# Shaping an antibody interface against Cas2

How should an antibody meet a surface where charged and oily side chains lie side by side? This site on the bacterial CRISPR-associated endoribonuclease Cas2 mixes arginines, acids and hydrophobic residues across helices and loops. Covering an oily group releases water favorably, while burying a charge is costly unless it finds a partner.

Target sequence: MPMTVVVTRDVADRYRGFLASVMPEVAPGVYVSPEVSRAVRERIWTVLSDWWATMPGGSVVMSWRDGTSAGGLGLAMLGTPPVELADLDGVLVVRRKASTPPVL

Starting antibody Fv: VH: EVQLVESGGGLVQPGGSLRLSCAASGFTFRRFDMHWVRQAPGKGLEWVAYIDPDLGDTYYADSVKGRFTISADTSKNTAYLQMNSLRAEDTAVYYCAREYNGGGRYRGNFKGLDYWGQGTLVTVSS VL: DIQMTQSPSSLSASVGDRVTITCRASQSVEDFLAWYQQKPGKAPKLLIYSASRLQSGVPSRFSGSRSGTDFTLTISSLQPEDFATYYCQQYLGRHFTFGQGTKVEIK

All structures and outcomes here are computed predictions, and none has been checked by experiment. Numbering is sequential along each chain, and antibody residues are marked VH or VL.

At the start, VH Asp52 and Asp54 pair with target Arg38, while VH Glu99, VH Phe110, VL Phe32 and VL Tyr91 surround target Arg43. VL Glu30 and Leu92 cover the target's hydrophobic patch of Phe18, Val22, Val47 and Trp51. This design is the first running best.

## VH Arg107 to Met and VL Tyr91 to Glu

What this variant does to predicted binding, relative to the running best, is reduce it. VH Met107 still touches target Thr46 but gives up the arginine's contact with Val47 and salt bridge to Asp50. VL Glu91 keeps the backbone hydrogen bond to target Arg43 and replaces ring packing with a salt bridge. That new charge pair apparently fails to cover the losses, and the starting design stays.

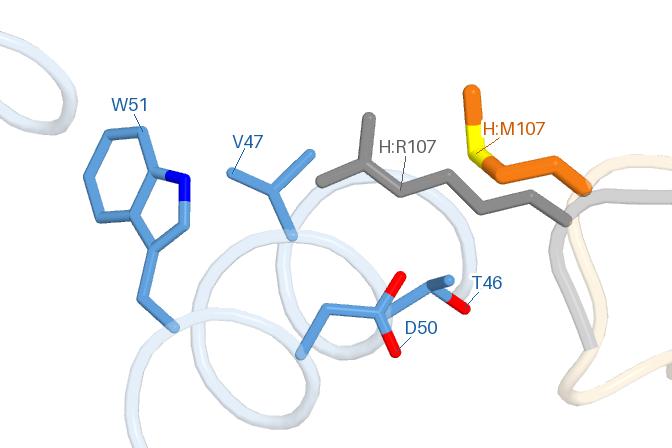
VH Arg107 to Met beside target Thr46, Val47, Asp50 and Trp51, with the old side chain gray, the new one orange and target residues blue. These views use one predicted model apiece and draw its polar contacts as dashes; the text goes by what most predictions agree on, which may be fewer bonds.

## VH Tyr106 to Ser and VL Arg94 to Asn

The binder with these mutations is a stronger predicted hit than the running best. VL Arg94 forms a salt bridge with target Glu35, whereas the shorter asparagine hydrogen-bonds to the backbone of Glu35 and Ser37 and to the Ser37 side chain. An amide both donates and accepts hydrogen bonds, which plausibly suits this loop. Neither residue at VH 106 makes steady target contact, though an indirect effect is possible. Both mutations are carried forward.

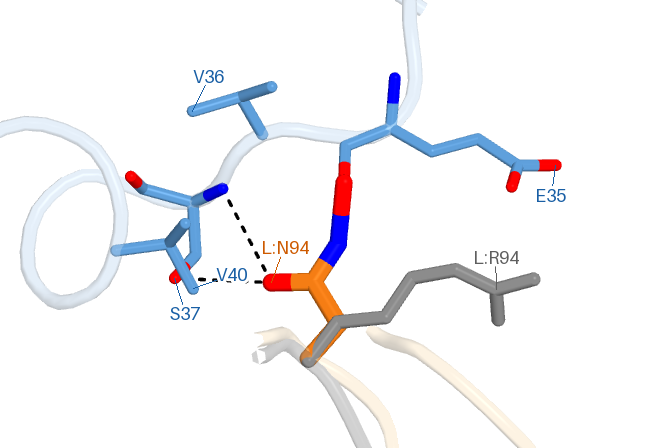
VL Arg94 to Asn beside target Glu35, Val36, Ser37 and Val40.

## VL Phe32 to Tyr and VL Tyr91 to Glu

On a quick pass, this pair seems to hurt modelled binding badly. VL Tyr32 gains a hydrogen bond to the backbone of target Arg43 but loses the phenylalanine's contact with Val47. VL Glu91 gives up ring packing against Arg43 and this time forms no salt bridge. A partly buried, unpaired acid may contribute to the cost. Neither mutation is kept.

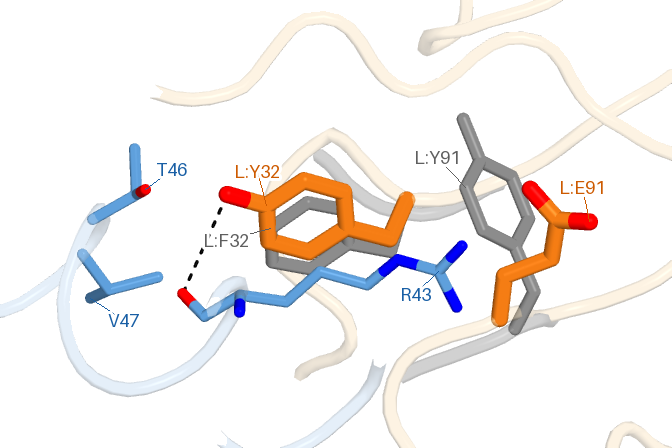
VL Phe32 to Tyr and Tyr91 to Glu beside target Arg43, Thr46 and Val47.

## VH Tyr59 to Trp and VL Phe32 to Glu

From what the model says, these mutations likely diminish binding sharply. VH Trp59 retains the tyrosine's contacts with target Met1 and Ser37 but loses Glu35. VL Glu32 only grazes target Arg43 and Val47, where the phenyl ring rests snugly. An acid near an arginine evidently does not guarantee a salt bridge. The pair is dropped.

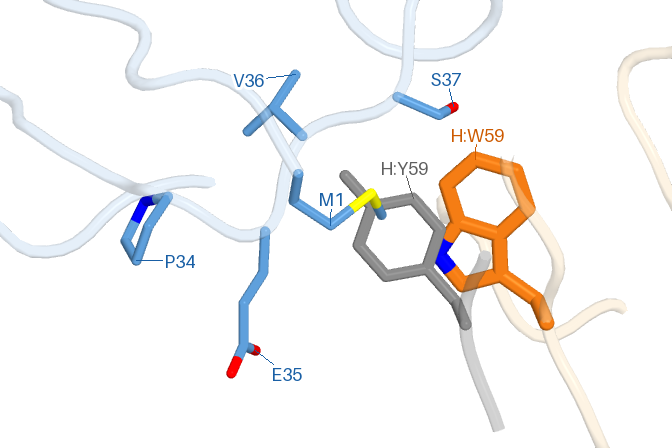
VH Tyr59 to Trp beside target Met1 and Pro34 through Ser37.

## VL Phe32 to Val and VL Gly93 to Val

The two valines seem to diminish predicted affinity greatly. VL Val93 reaches target Val22, which the glycine does not. VL Val32, however, loses target Val47 and hardly meets Arg43, suggesting that this position needs reach as well as hydrophobicity. The hydrogen bond from VL Asn94 to the target Ser37 side chain also disappears. The running best stands.

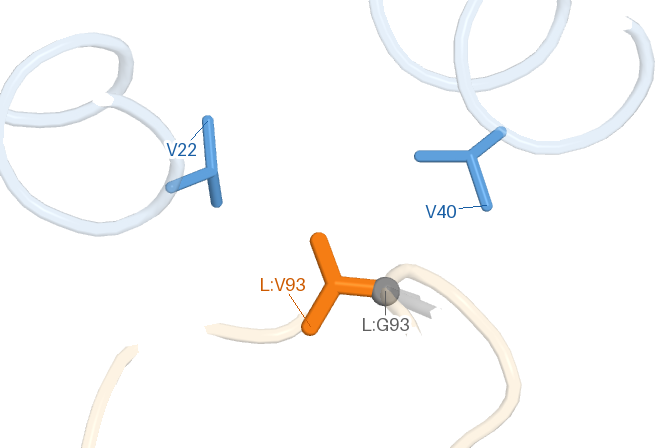
VL Gly93 to Val beside target Val22 and Val40.

## VL Glu30 to Gly and VL Tyr91 to Ala

For this pair, the computed call is far worse. Despite its charge, VL Glu30 lies against target Phe18, Val47 and Trp51, probably using its methylene groups; glycine leaves only a faint touch on Val47. VL Ala91 preserves the backbone hydrogen bond to target Arg43 but has no ring to lay against it. Both mutations remove packing, and both are discarded.

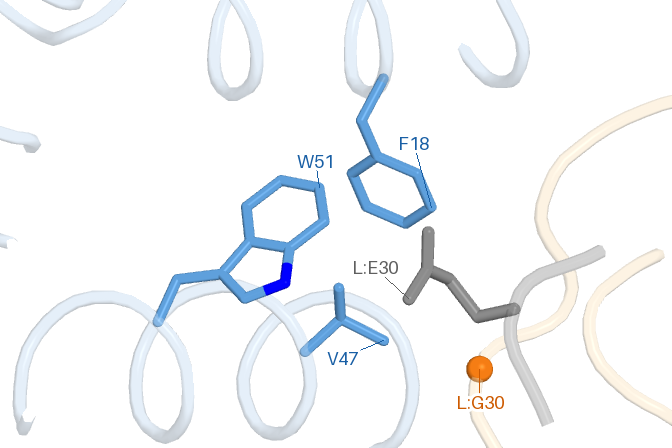
VL Glu30 to Gly beside target Phe18, Val47 and Trp51.

## VH Tyr50 to His and VL Gly93 to Thr

What this variant does to predicted binding is improve it over the running best. VH His50 has less contact with target Ser37 than the tyrosine. VL Thr93 brushes target Val22 and Val40, where glycine brushes Val40 and Arg43, and VL Leu92 loses its backbone hydrogen bond to Arg43. These contacts do not explain the gain. Both mutations join the running best.

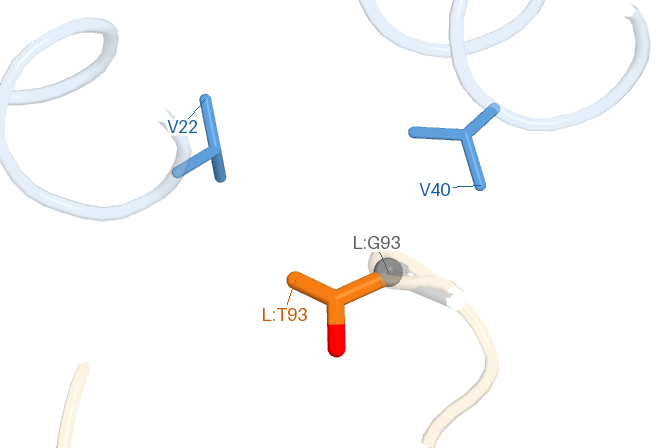
VL Gly93 to Thr beside target Val22 and Val40.

## VH Thr58 to Met and VL Glu30 to Ser

With these mutations, the binder is a weaker predicted hit than the running best. VH 58 only skims target Met1 with either side chain. VL Ser30 loses the glutamate's contact with target Phe18 and scarcely reaches Val47, so poorer coverage of the hydrophobic patch is the likelier cause. Neither is retained.

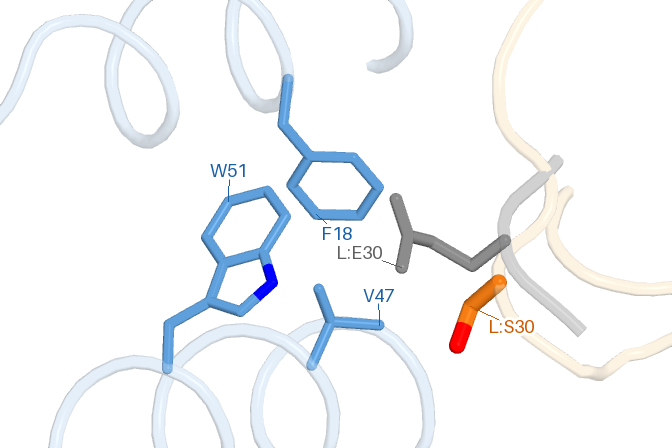
VL Glu30 to Ser beside target Phe18, Val47 and Trp51.

## VH Gly103 to Ser and VL Thr93 to Tyr

At a glance, this variant seems to hurt computed binding. VH Ser103 loses the glycine's marginal contact with target Glu42. VL Tyr93 replaces threonine's light touches with packing against target Ser21 and Val22 and hydrogen bonds to Ser21. The richer contacts do not account for the decline, although replacing a glycine could strain the VH loop. The running best is unchanged.

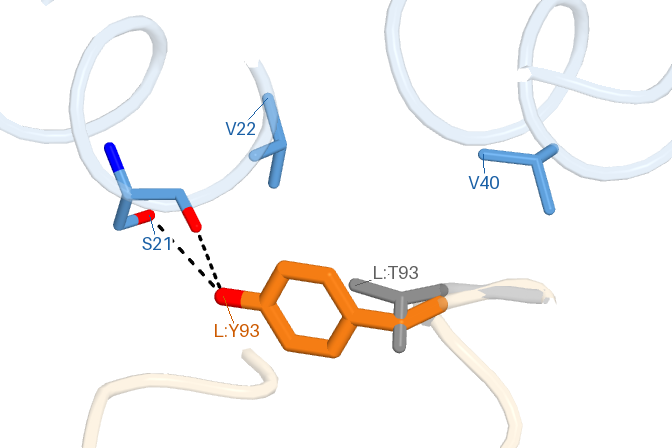
VL Thr93 to Tyr beside target Ser21, Val22 and Val40.

## VH Ser106 to Tyr and VL Asn94 to Lys

According to the model, this pair likely diminishes binding by a wide margin. VL Lys94 forms a salt bridge with target Glu35, like the original arginine, and sacrifices asparagine's hydrogen bonds to the Glu35 backbone and Ser37. This supports a preference for the amide. Yet VH 106, still without steady contact, reverts at the same time, so the effects remain entangled. VH Ser106 and VL Asn94 stay.

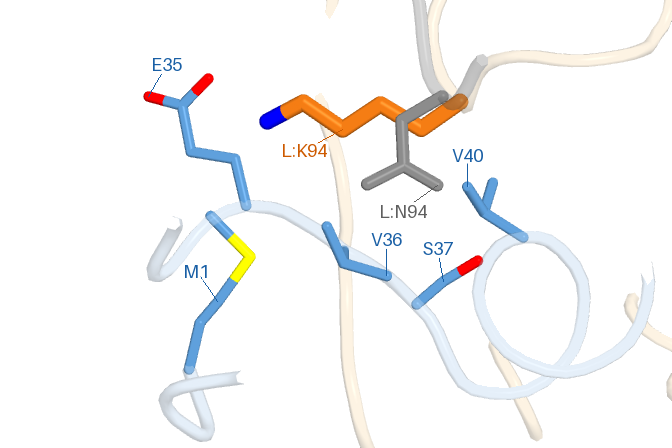
VL Asn94 to Lys beside target Met1, Glu35, Val36, Ser37 and Val40.

## VH Glu99 to Ser and VH Arg107 to Ser

The two serines seem to leave predicted affinity intact. Neither holds a steady target contact, so the salt bridges from VH Glu99 to target Arg43 and from VH Arg107 to target Asp50 vanish. Meanwhile, VH Phe110 trades target Thr46 for Ala39, and VL Leu92 regains its backbone hydrogen bond to Arg43. These adjustments may compensate, or the bridges may barely repay the cost of shedding water. The variant is not adopted.

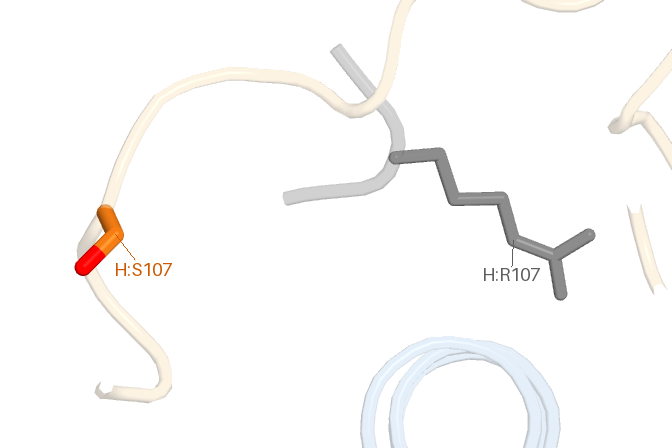
VH Arg107 to Ser, with the old binder laid onto the new pose and no target residue close enough to draw.

## VH Asp33 to Ser and VL Gln27 to Leu

Here the computed call is no real difference. VH Ser33 loses only glancing contacts with target Ser37 and Ala39. VL Leu27 leans against target Ser21 in place of glutamine's hydrogen bond to its backbone, while the backbone of VL Ser28 picks up a bond to Ser21. The exchange appears about even, and the running best stays.

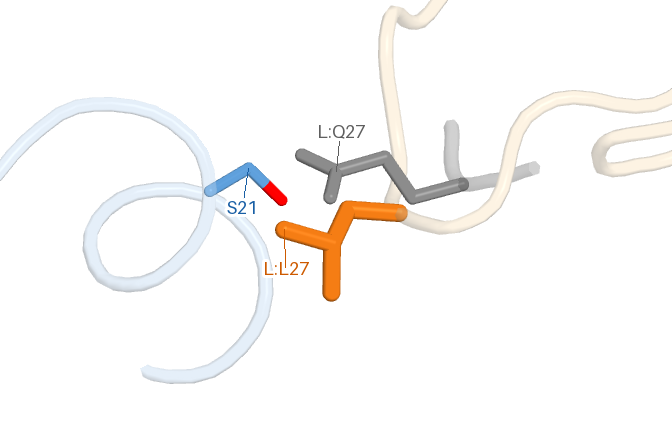
VL Gln27 to Leu beside target Ser21.

## VL Glu30 to Phe and VL Leu92 to Gly

What this variant does to modelled binding is reduce it severely. VL Phe30 keeps the glutamate's contacts with target Phe18 and Val47 and adds Trp51. VL Gly92, however, abandons the leucine's packing against target Phe18 and Val22. Losing that hydrophobic cover is the likelier problem and could mask any benefit from the new ring. Both mutations are set aside.

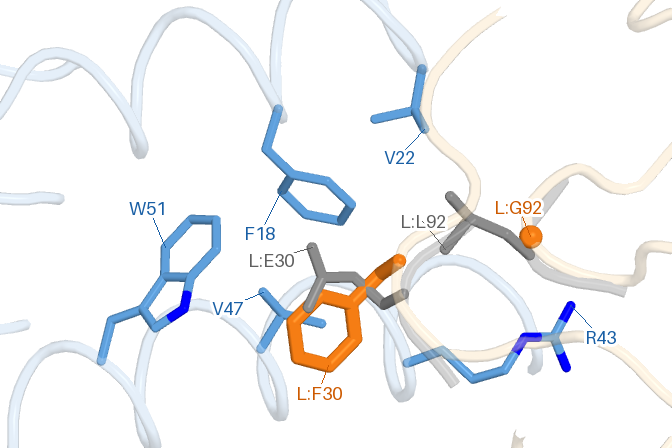
VL Glu30 to Phe and Leu92 to Gly beside target Phe18, Val22, Arg43, Val47 and Trp51.

## VH Phe110 to Arg and VL Asn94 to Asp

The binder with this pair is a far weaker predicted hit than the running best. VH Phe110 lies across target Glu42, Arg43 and Thr46, whereas arginine finds no steady contact. VL Asp94 touches target Ser37 but loses the amide's hydrogen bonds, perhaps because its side chain cannot donate them and is repelled by target Glu35. The pose also shifts, making blame hard to assign. Neither mutation is kept.

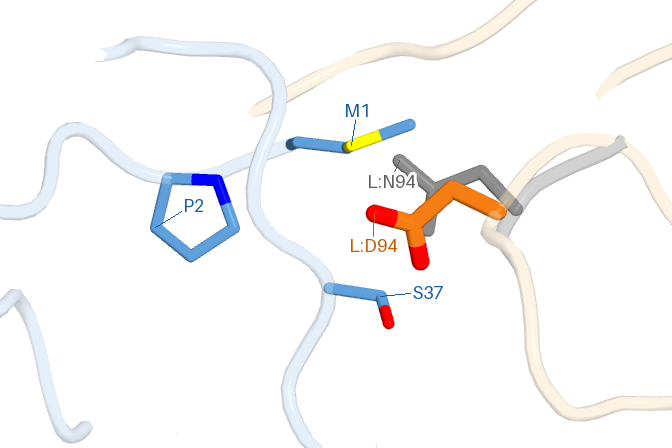
VL Asn94 to Asp beside target Met1, Pro2 and Ser37, with the old binder laid onto the new pose.

## VH Tyr59 to Lys and VL Phe96 to Ala

On a quick pass, these mutations seem binding-neutral in the model. VH Lys59 still meets target Met1 and swaps the tyrosine's packing along Glu35, Val36 and Ser37 for a salt bridge to Glu35, apparently a fair trade. VL Phe96 only grazes target Arg43, so alanine forfeits little direct contact. The running best is retained.

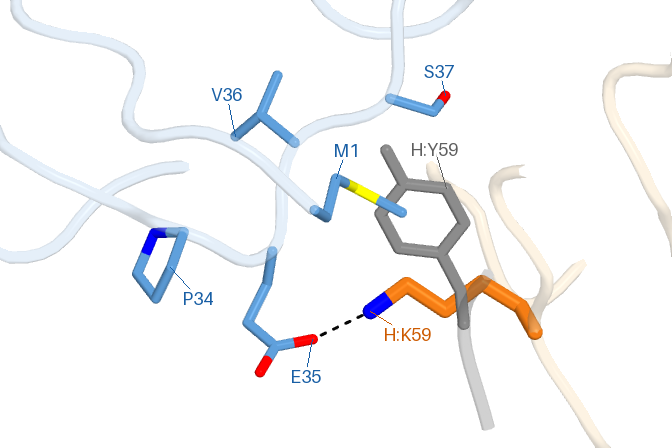
VH Tyr59 to Lys beside target Met1 and Pro34 through Ser37.

## VL Glu30 to Asn and VL Tyr91 to Gly

From what the model says, this variant likely diminishes binding greatly. VL Asn30 holds target Val47 but loses Phe18. VL Gly91 keeps the backbone hydrogen bond to target Arg43 without the ring packing. VH Phe110 also loses target Glu42 and Thr46, hinting that the tyrosine helps organize the surrounding interface. The pair is rejected.

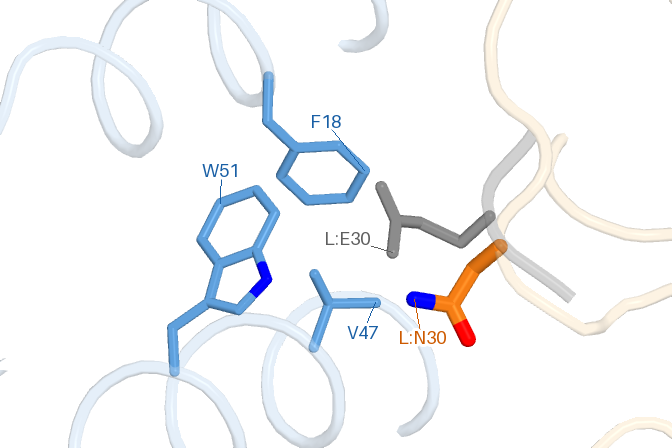
VL Glu30 to Asn beside target Phe18, Val47 and Trp51.

## VH Thr58 to Leu and VH Tyr59 to His

These mutations seem to leave predicted affinity about where it is. VH Leu58, like threonine, hardly reaches target Met1. VH His59 keeps Met1 and exchanges the tyrosine's wider loop packing for a hydrogen bond to the target Glu35 backbone. VH Asp57 gains contacts with target Met1, Ser37 and Arg38, which may compensate. Neither mutation is carried forward.

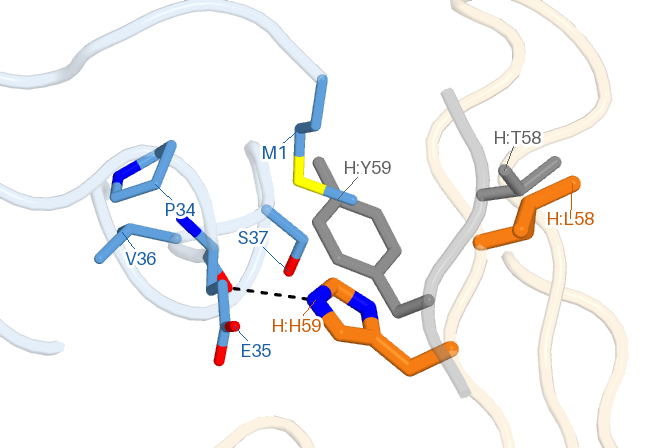
VH Tyr59 to His and Thr58 to Leu beside target Met1 and Pro34 through Ser37.

## The resulting design

The overall best carries VH Tyr50 to His, VH Tyr106 to Ser, VL Gly93 to Thr and VL Arg94 to Asn. It is predicted to bind far better than the start, and its interface is modelled with confidence.

Final sequence: VH: EVQLVESGGGLVQPGGSLRLSCAASGFTFRRFDMHWVRQAPGKGLEWVAHIDPDLGDTYYADSVKGRFTISADTSKNTAYLQMNSLRAEDTAVYYCAREYNGGGRSRGNFKGLDYWGQGTLVTVSS VL: DIQMTQSPSSLSASVGDRVTITCRASQSVEDFLAWYQQKPGKAPKLLIYSASRLQSGVPSRFSGSRSGTDFTLTISSLQPEDFATYYCQQYLTNHFTFGQGTKVEIK

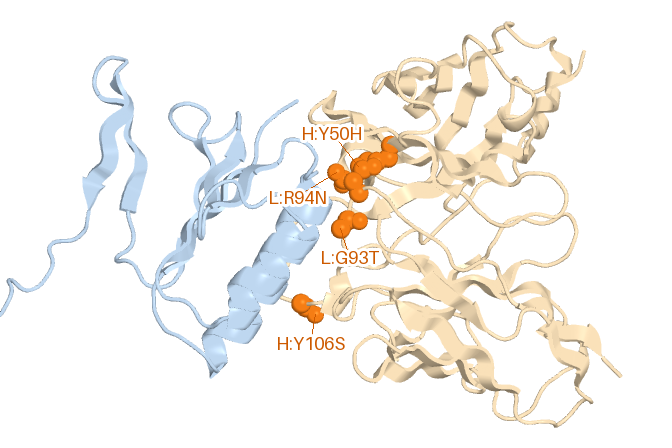
The whole final complex, with the target pale blue, the binder pale orange and side chains that differ from the start as orange spheres.

## What this Cas2 site wants

Because the mutations come in pairs, preferences at single positions are inferences. The predictions favor aromatic packing around target Arg43 from VL Phe32, VL Tyr91 and VH Phe110. Over the target's hydrophobic patch, they favor leucine at VL 92 and a side chain at VL 30 long enough to reach Phe18 and Val47. At the target loop from Glu35 to Ser37, they favor a neutral amide at VL 94, accompanied by VH Ser106. VH His50 and VL Thr93 are favored together, for reasons the contacts leave open.

VH Asp52 and Asp54 pair with target Arg38, but no variant tests them. The salt bridges from VH 99 and 107 appear jointly dispensable, and VH 59 and VL 27 can accept other chemistry. The predictions argue against replacing the rings around target Arg43 with charged or small residues, shortening VL 30 or 92, and placing a charge at VL 94.